# Designing a minibinder against Micrococcales RidA

The target is the enamine deaminase RidA from Micrococcales.

Target sequence: MSAGVRRVPEESNGALSSSVTVIGETAYTTVIPLDAEGRLVEGITAQSEAVIDALEVDLAAVGAGLADIAHLTIYLRDLAEHRPAFNEVYARRFGDRVPVRCAVGVAELARPTMLVELTAIAAVPRG

Starting binder sequence: MSEEEREKKEAFKQTIIRVLERMAEYPSVSPAMKALLRRLVAMLEQGADAESVRKVMQEMLEHAPGSGHLRNVFALIEAYFAM

Folding the sequences together gives this model.
Amino acid sequence: MSAGVRRVPEESNGALSSSVTVIGETAYTTVIPLDAEGRLVEGITAQSEAVIDALEVDLAAVGAGLADIAHLTIYLRDLAEHRPAFNEVYARRFGDRVPVRCAVGVAELARPTMLVELTAIAAVPRG
Amino acid sequence: MSEEEREKKEAFKQTIIRVLERMAEYPSVSPAMKALLRRLVAMLEQGADAESVRKVMQEMLEHAPGSGHLRNVFALIEAYFAM
């Protein structure tokens, strides 16, 4: 019996990354700031809302929520410029139940106007 | 369905509604998609049946056929109706 990676959804449908993966009781996801039409949302505040919304969607697929995030890595372009606005959105969305987190300034993200990307490690509730 | 299961299903629906409401407020989303997102919220709040909701979801996918984010939200809605 192998310890396997569960993918949610099971198939990628041509995407290069899974939305959520699970090993045991631990979920993994990474998110970028897209709107409902697959377009990059503009500006750091709107992008911060979009990536946190995307986290919530990915985690809900495995029965988890933002409060189940154990570790959050925050990639920001122009860290000093953008961290205050990201932190304002983050504080409102996470409240008092915050993960261990790491914020890192990066030179580039996948798209020219993408300012933030998040990766999260979360607990999957037993039910 | 137990009381606990009913409470979990209602909480899951509220999570979906909250997500849809936030998506509808993104400045970049087209007026047509915004209207469809708000319609979907209203339908879920009013207890619309799965068939009616799926018709709206299909219309939204026709507006944004390549949107993985939208498909992920729709998977939550399908899971909700399967509960």

All structures and binding effects described here come from computation, not from laboratory measurement.

## S30A, L70D and N72G

What happens when the starting binder takes S30A in a loop, with L70D and N72G in helix 4?

Result: The candidate is predicted to bind more weakly and is set aside. Binder S30 loses its hydrogen bonds to target E37, position 72 loses its bond to target S19, and D70 only grazes target N13. Binder S28 and S67 also release the target's D35–E37 loop. These losses probably outweigh new packing by binder P27, though no single mutation can be blamed.

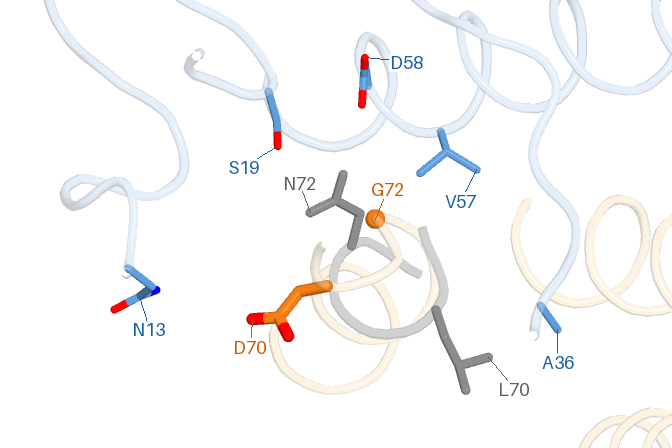
N72G and L70D near target N13, S19, A36, V57 and D58, with old side chains in gray, new ones in orange and target residues in blue. Here and below, any dashes link polar atoms that lie close in one sampled model; the discussion ignores those that don't recur across predictions.

## H69Y

How does tyrosine compare with histidine at binder position 69, in helix 4?

Result: The modelled interaction gets stronger, and this becomes the working design. Histidine packs against A54 and V57 on a target helix. Tyrosine keeps both and also reaches target loop residue D35. The larger ring seems to span helix and loop, more than making up for binder M33 leaving target A36.

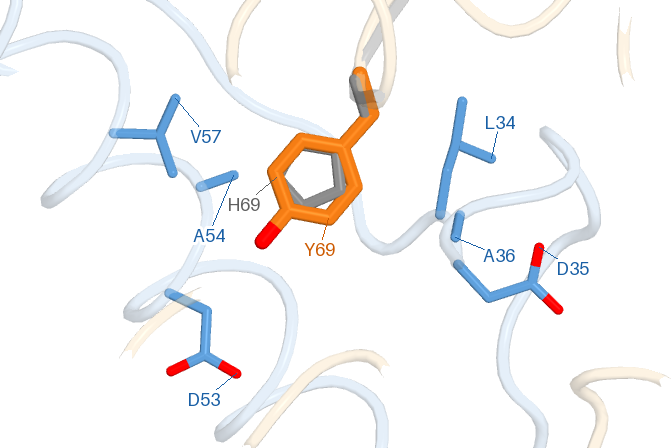
H69Y among target L34, D35, A36, D53, A54 and V57.

## V73Q

Can glutamine stand in for binder V73, one turn further along helix 4?

Result: V73Q scores below the working design and is dropped. Valine rests against target V57, which glutamine hardly reaches. Binder F12 and T15 gain packing on the target helix, while S30 and H63 lose hydrogen bonds to target E37. A compact, nonpolar side chain likely suits the greasy V57 surface better than an amide does.

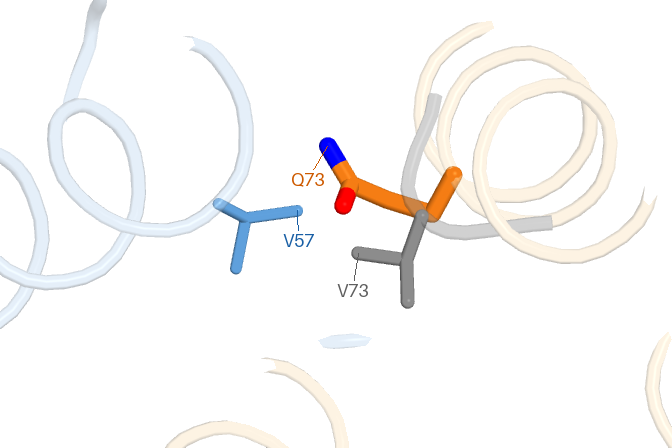
V73Q beside target V57, with the old binder overlaid on the new pose.

## N72K

What does lysine do in place of binder N72?

Result: N72K is predicted to stabilize the complex and joins H69Y in the working design. Asparagine offers a hydrogen bond to target S19. Lysine instead lies against target S19 and D58 and forms a salt bridge with D58. Its reach and positive charge plausibly account for the gain.

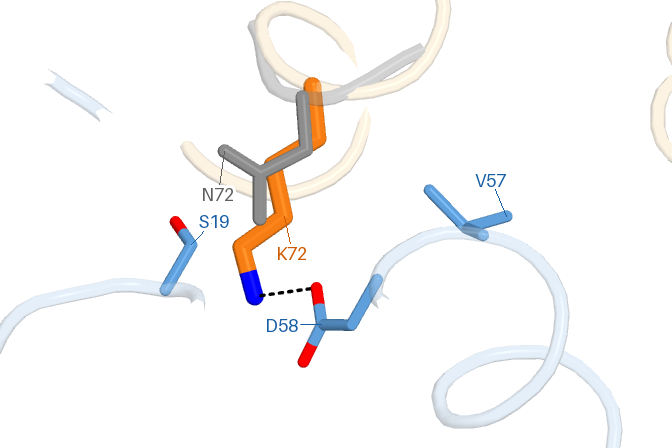
N72K with target S19, V57 and D58.

## F12W, R22F and A64T

How does the binder respond to F12W and R22F in helix 1, plus A64T in a loop?

Result: This candidate is expected to be a much weaker binder and is discarded. It has no reliable docked position, so its new contacts are unknown. In the working design, binder F12 skims target A60, A64 packs on target E37, and R22 forms salt bridges with target D53 and E56. Phenylalanine cannot make those bridges, but all three mutations may contribute.

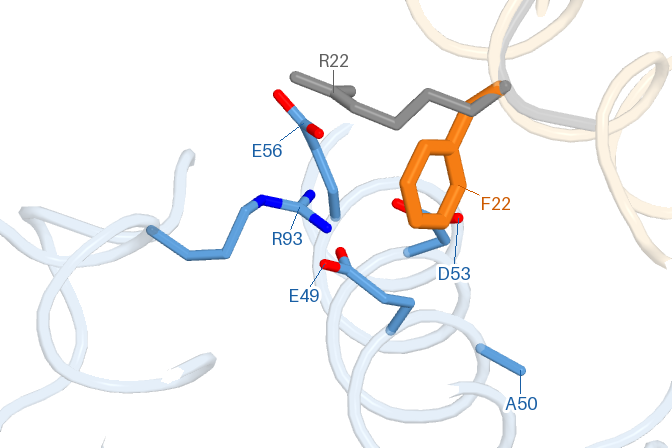
R22F near target E49, A50, D53, E56 and R93, with the variant overlaid on the earlier design's pose.

## E59K

Does reversing the charge of binder E59, in helix 3, matter?

Result: Predicted binding is essentially unchanged, and E59 stays. Neither glutamate nor lysine makes lasting contact with the target. Added positive charge apparently does little without an acidic partner in reach.

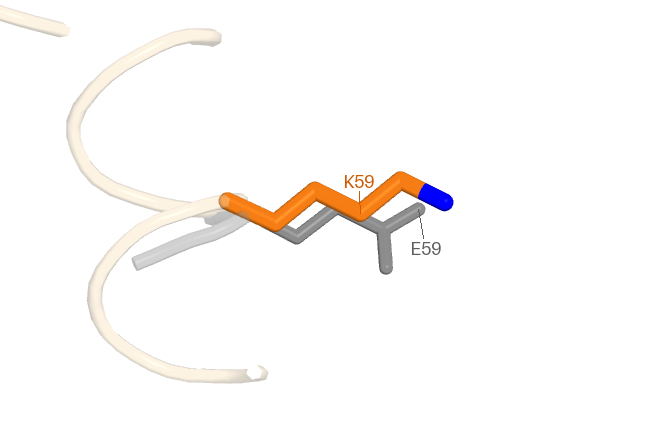
E59K, with no target residue near enough to draw.

## Y26L

What follows when binder loop residue Y26 becomes leucine?

Result: The candidate scores about level with the working design, which keeps Y26 for now. Tyrosine packs against target D35, V41 and A50 and hydrogen-bonds to D53, whereas leucine retains only the D35 packing. The contacts would suggest a loss, so this well-connected ring seems to contribute less than it appears to.

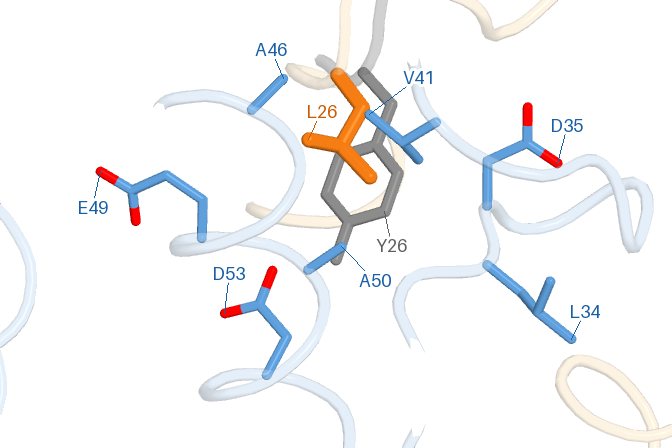
Y26L among target L34, D35, V41, A46, E49, A50 and D53.

## R22W, M23T and S30H

What is the effect of R22W and M23T in helix 1, together with S30H?

Result: The modelled interaction gets far weaker, and none of these is kept. The binder finds no convincing placement. The mutations remove binder R22's charge, M23's nonpolar side chain against target A36, and S30's hydroxyl beside target E37. Disturbing the grip on both the target helix and its loop may be too much at once.

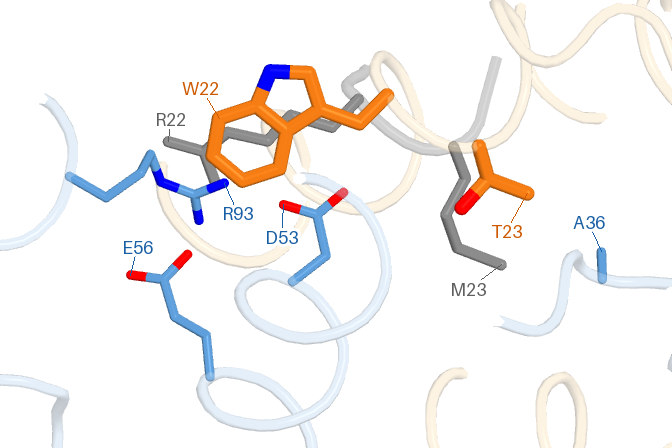
R22W and M23T near target A36, D53, E56 and R93.

## A64D

How does aspartate fare at binder position 64, in the loop before helix 4?

Result: A64D is predicted to destabilize the complex greatly, so alanine remains. Alanine nestles against target E37, while aspartate loses that contact and merely brushes target A36. Repulsion between the two acidic side chains is a likely cause, and extra bulk may add to it.

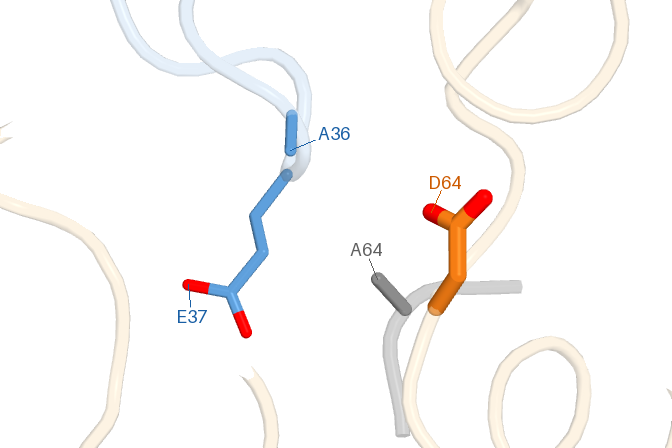
A64D beside target A36 and E37.

## R22Q

What if binder R22 alone changes, to glutamine?

Result: The candidate is predicted to bind much more weakly and is rejected. Arginine pairs with target D53 and E56, despite lying near the like-charged target R93. Glutamine barely reaches any of them. This single mutation suggests that a long, positive side chain matters here, consistent with the earlier candidates carrying phenylalanine or tryptophan.

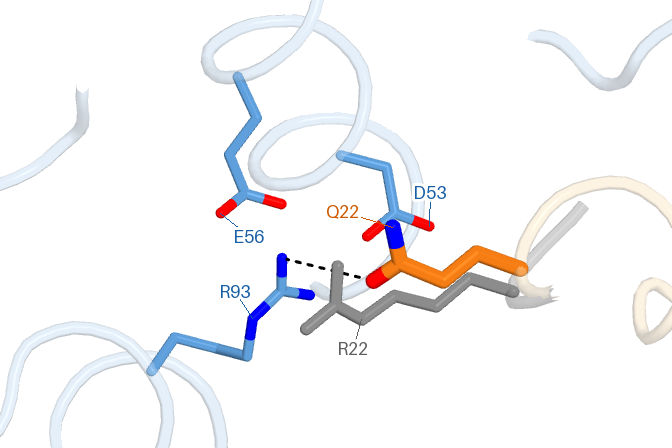
R22Q with target D53, E56 and R93.

## L37K

Is lysine interchangeable with binder L37, in helix 2?

Result: L37K is expected to make a weaker binder and is not retained. Leucine only grazes target A36, lysine has no persistent contact, and binder Y69 gains packing on A36. These small shifts do not explain the decline; leucine may help support the binder's own fold.

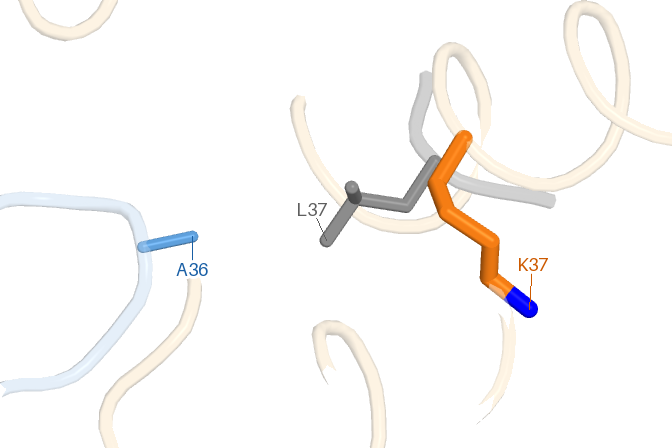
L37K near target A36.

## F12L, L70K and L76D

What comes of combining F12L in helix 1 with L70K and L76D in helix 4?

Result: The combination scores far below the working design and is abandoned. No dependable complex emerges. Binder F12 and L70 have only glancing contacts beforehand, but L76 covers target V57, A60 and A61. Placing a charge on that nonpolar patch is a plausible cost, although L76D is not tested alone.

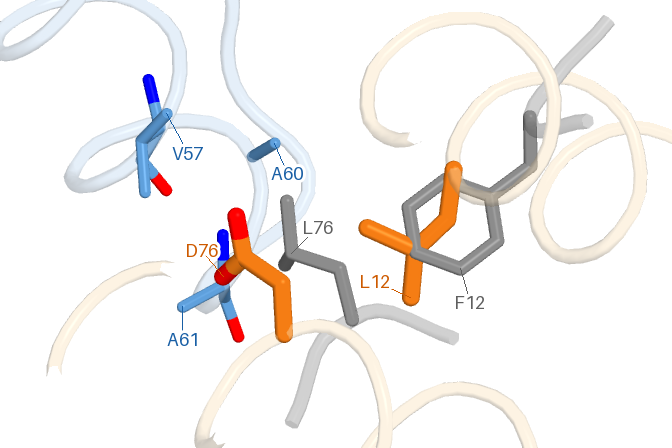
L76D and F12L near target V57, A60 and A61.

## Q58A, Y69H and K72N

How does the binder do with Q58A in helix 3 and the original H69 and N72 restored?

Result: Modelled binding weakens sharply, so Y69 and K72 stay. Binder position 58 has no stable target contact either way. Histidine gives up the packing on target D35, and asparagine hydrogen-bonds to target S19 and D58 but forms no salt bridge. This agrees with the separate gains from H69Y and N72K.

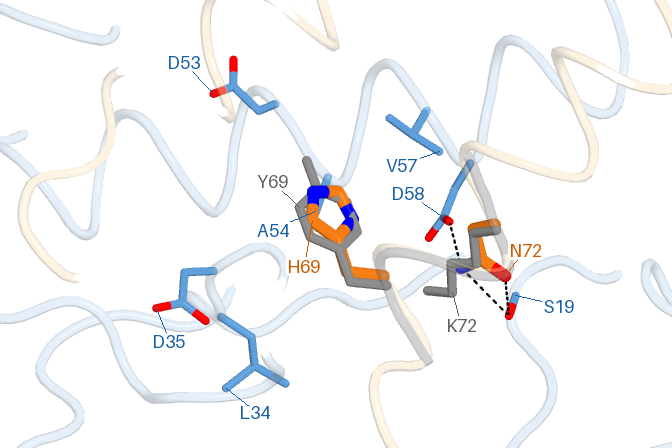
Y69H and K72N among target S19, L34, D35, D53, A54, V57 and D58.

## V29Q, A64L and L70Y

What do the loop mutations V29Q and A64L do alongside L70Y?

Result: They are predicted to destabilize the complex severely and are left behind. Binder Y70 packs on target A36 and E37, and both it and Y69 gain backbone hydrogen bonds to A36. However, binder position 29 leaves target D35, position 64 leaves E37, and S30 loses its hydrogen bonds to E37. The new hold on this loop appears to be a poor trade for the old one.

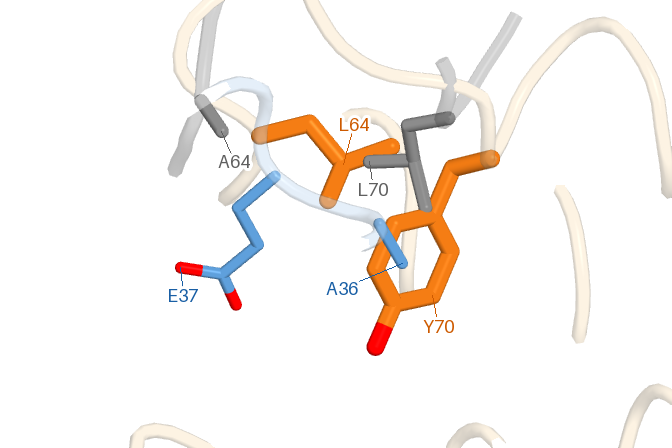
L70Y and A64L beside target A36 and E37.

## K72E

What happens when binder K72 becomes glutamate?

Result: K72E is expected to be a far weaker binder, and lysine is retained. Glutamate packs against and hydrogen-bonds to target S19, but sets a negative charge beside target D58. With lysine ahead of asparagine and glutamate well behind lysine, charge pairing with D58 seems to matter more than a bond to S19.

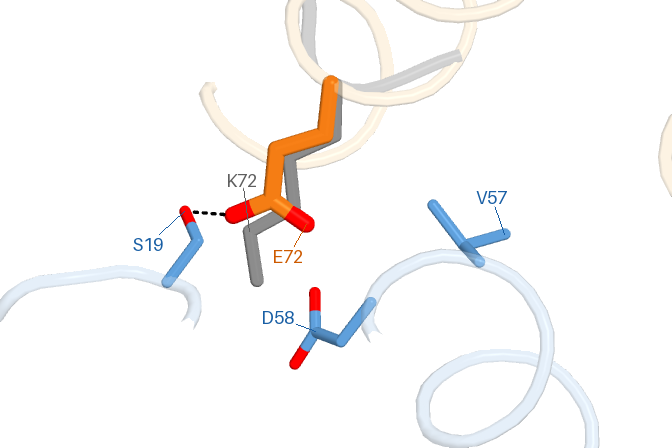
K72E with target S19, V57 and D58.

## V19I, Y26V and A79Q

How do V19I in helix 1, Y26V in the following loop and A79Q in helix 4 perform together?

Result: The candidate is predicted to bind more tightly, and all three enter the working design. Binder I19 keeps valine's packing on target V57 with a slightly larger side chain. Q79 hydrogen-bonds to the backbone of target A61, where alanine had no steady contact. V26 only skims target D35 and V41, echoing the tolerance of Y26L, and binder R22 stops packing on target R93. Which mutation drives the gain is unresolved.

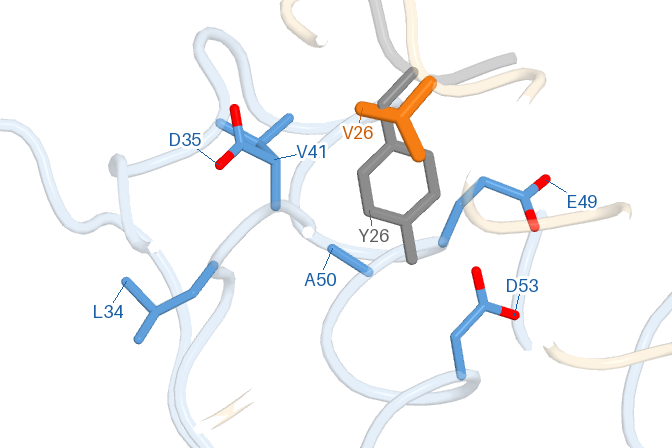
Y26V among target L34, D35, V41, E49, A50 and D53.

## F12Y

Does adding a hydroxyl to binder F12 make a difference?

Result: The modelled interaction stays about the same, and F12 is kept. Both rings pack on target A60, and tyrosine adds a hydrogen bond to its backbone. That bond may simply replace one with water, bringing little net benefit.

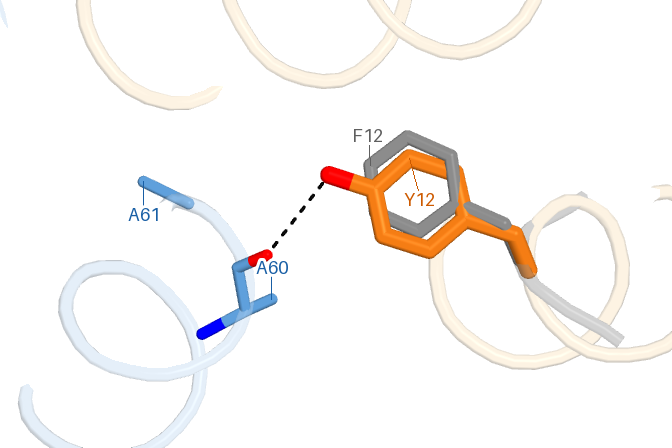
F12Y beside target A60 and A61.

## R18L, Y69L and L76Q

What is the outcome of R18L in helix 1 with Y69L and L76Q in helix 4?

Result: This set scores well below the working design, by a large margin, and is dropped. Binder position 18 loses its salt bridge to target E56, though R22 switches from target E49 to E56. L69 holds target V57 but not D35 or A54. Q76 hydrogen-bonds to the V57 backbone yet packs only on A61, and binder Q79 loses its bond there. Thinner coverage of the target helix probably contributes.

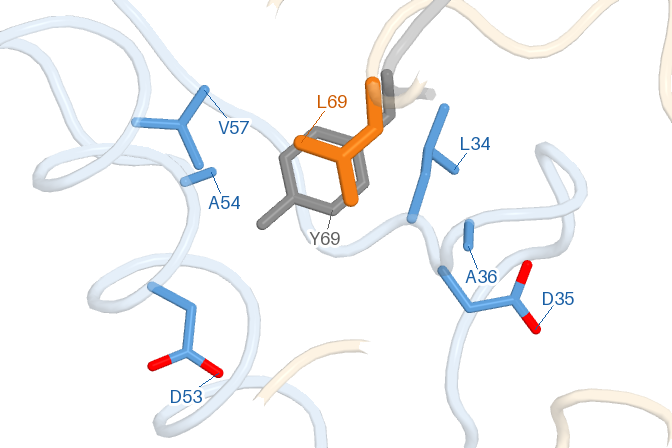
Y69L among target L34, D35, A36, D53, A54 and V57.

## R22I, S30L and Y69R

Where do R22I, S30L and Y69R leave the binder?

Result: The candidate is predicted to bind far more weakly and is not adopted. Binder I22 forfeits the salt bridges to target E49 and D53, and R18 loses its bridge to target E56. L30 keeps the backbone hydrogen bond to target E37 but lacks serine's hydroxyl. R69 gains a backbone bond to target L34 while leaving V57. Given R22Q, losing R22 could explain much of the drop.

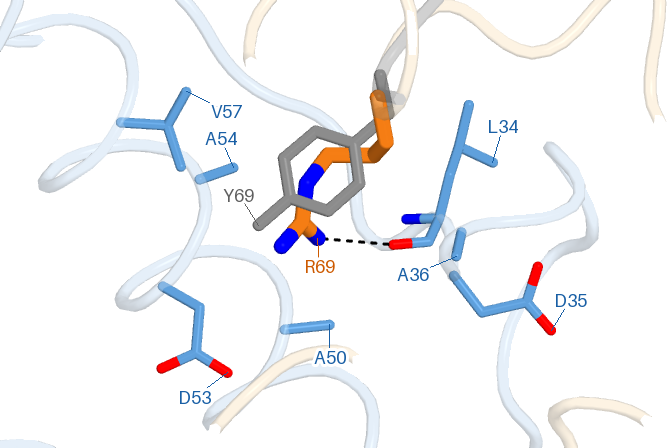
Y69R among target L34, D35, A36, A50, D53, A54 and V57.

## The final design

The best design carries V19I, Y26V, H69Y, N72K and A79Q. It is predicted to bind much more tightly than the starting binder, with a confidently modelled interface.

Final binder sequence: MSEEEREKKEAFKQTIIRILERMAEVPSVSPAMKALLRRLVAMLEQGADAESVRKVMQEMLEHAPGSGYLRKVFALIEQYFAM

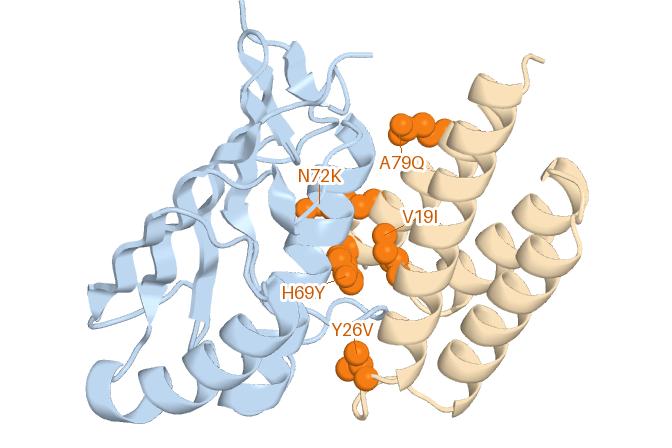
The final complex, with the target in pale blue, the binder in pale orange and side chains that differ from the start as orange spheres.

## What this target wants from a binder

The predictions favor long, positive side chains opposite the acidic residues of the target helix. Binder R22 pairs with target E49 and D53, and K72 with D58, each position backed by single mutations. Binder R18 pairs with target E56, though it is never changed alone.

The same helix presents nonpolar A54, V57, A60 and A61, where the models favor hydrophobic cover from binder I19, V73 and L76, and tyrosine at 69 to reach across to target D35. Binder Q79 adds a backbone hydrogen bond whose separate value is unknown.

At the target's D35–E37 loop, the favored design uses small residues: binder S28, S30 and S67 for hydrogen bonds, and A64 for close packing. Binder position 26 tolerates smaller side chains, while F12Y and E59K change little.

The predictions argue against acidic residues at binder positions 64 and 72, removing R22, making V73 polar or putting a charge at L37. Polar replacements for L76 also look risky, although that evidence comes only from combined mutations.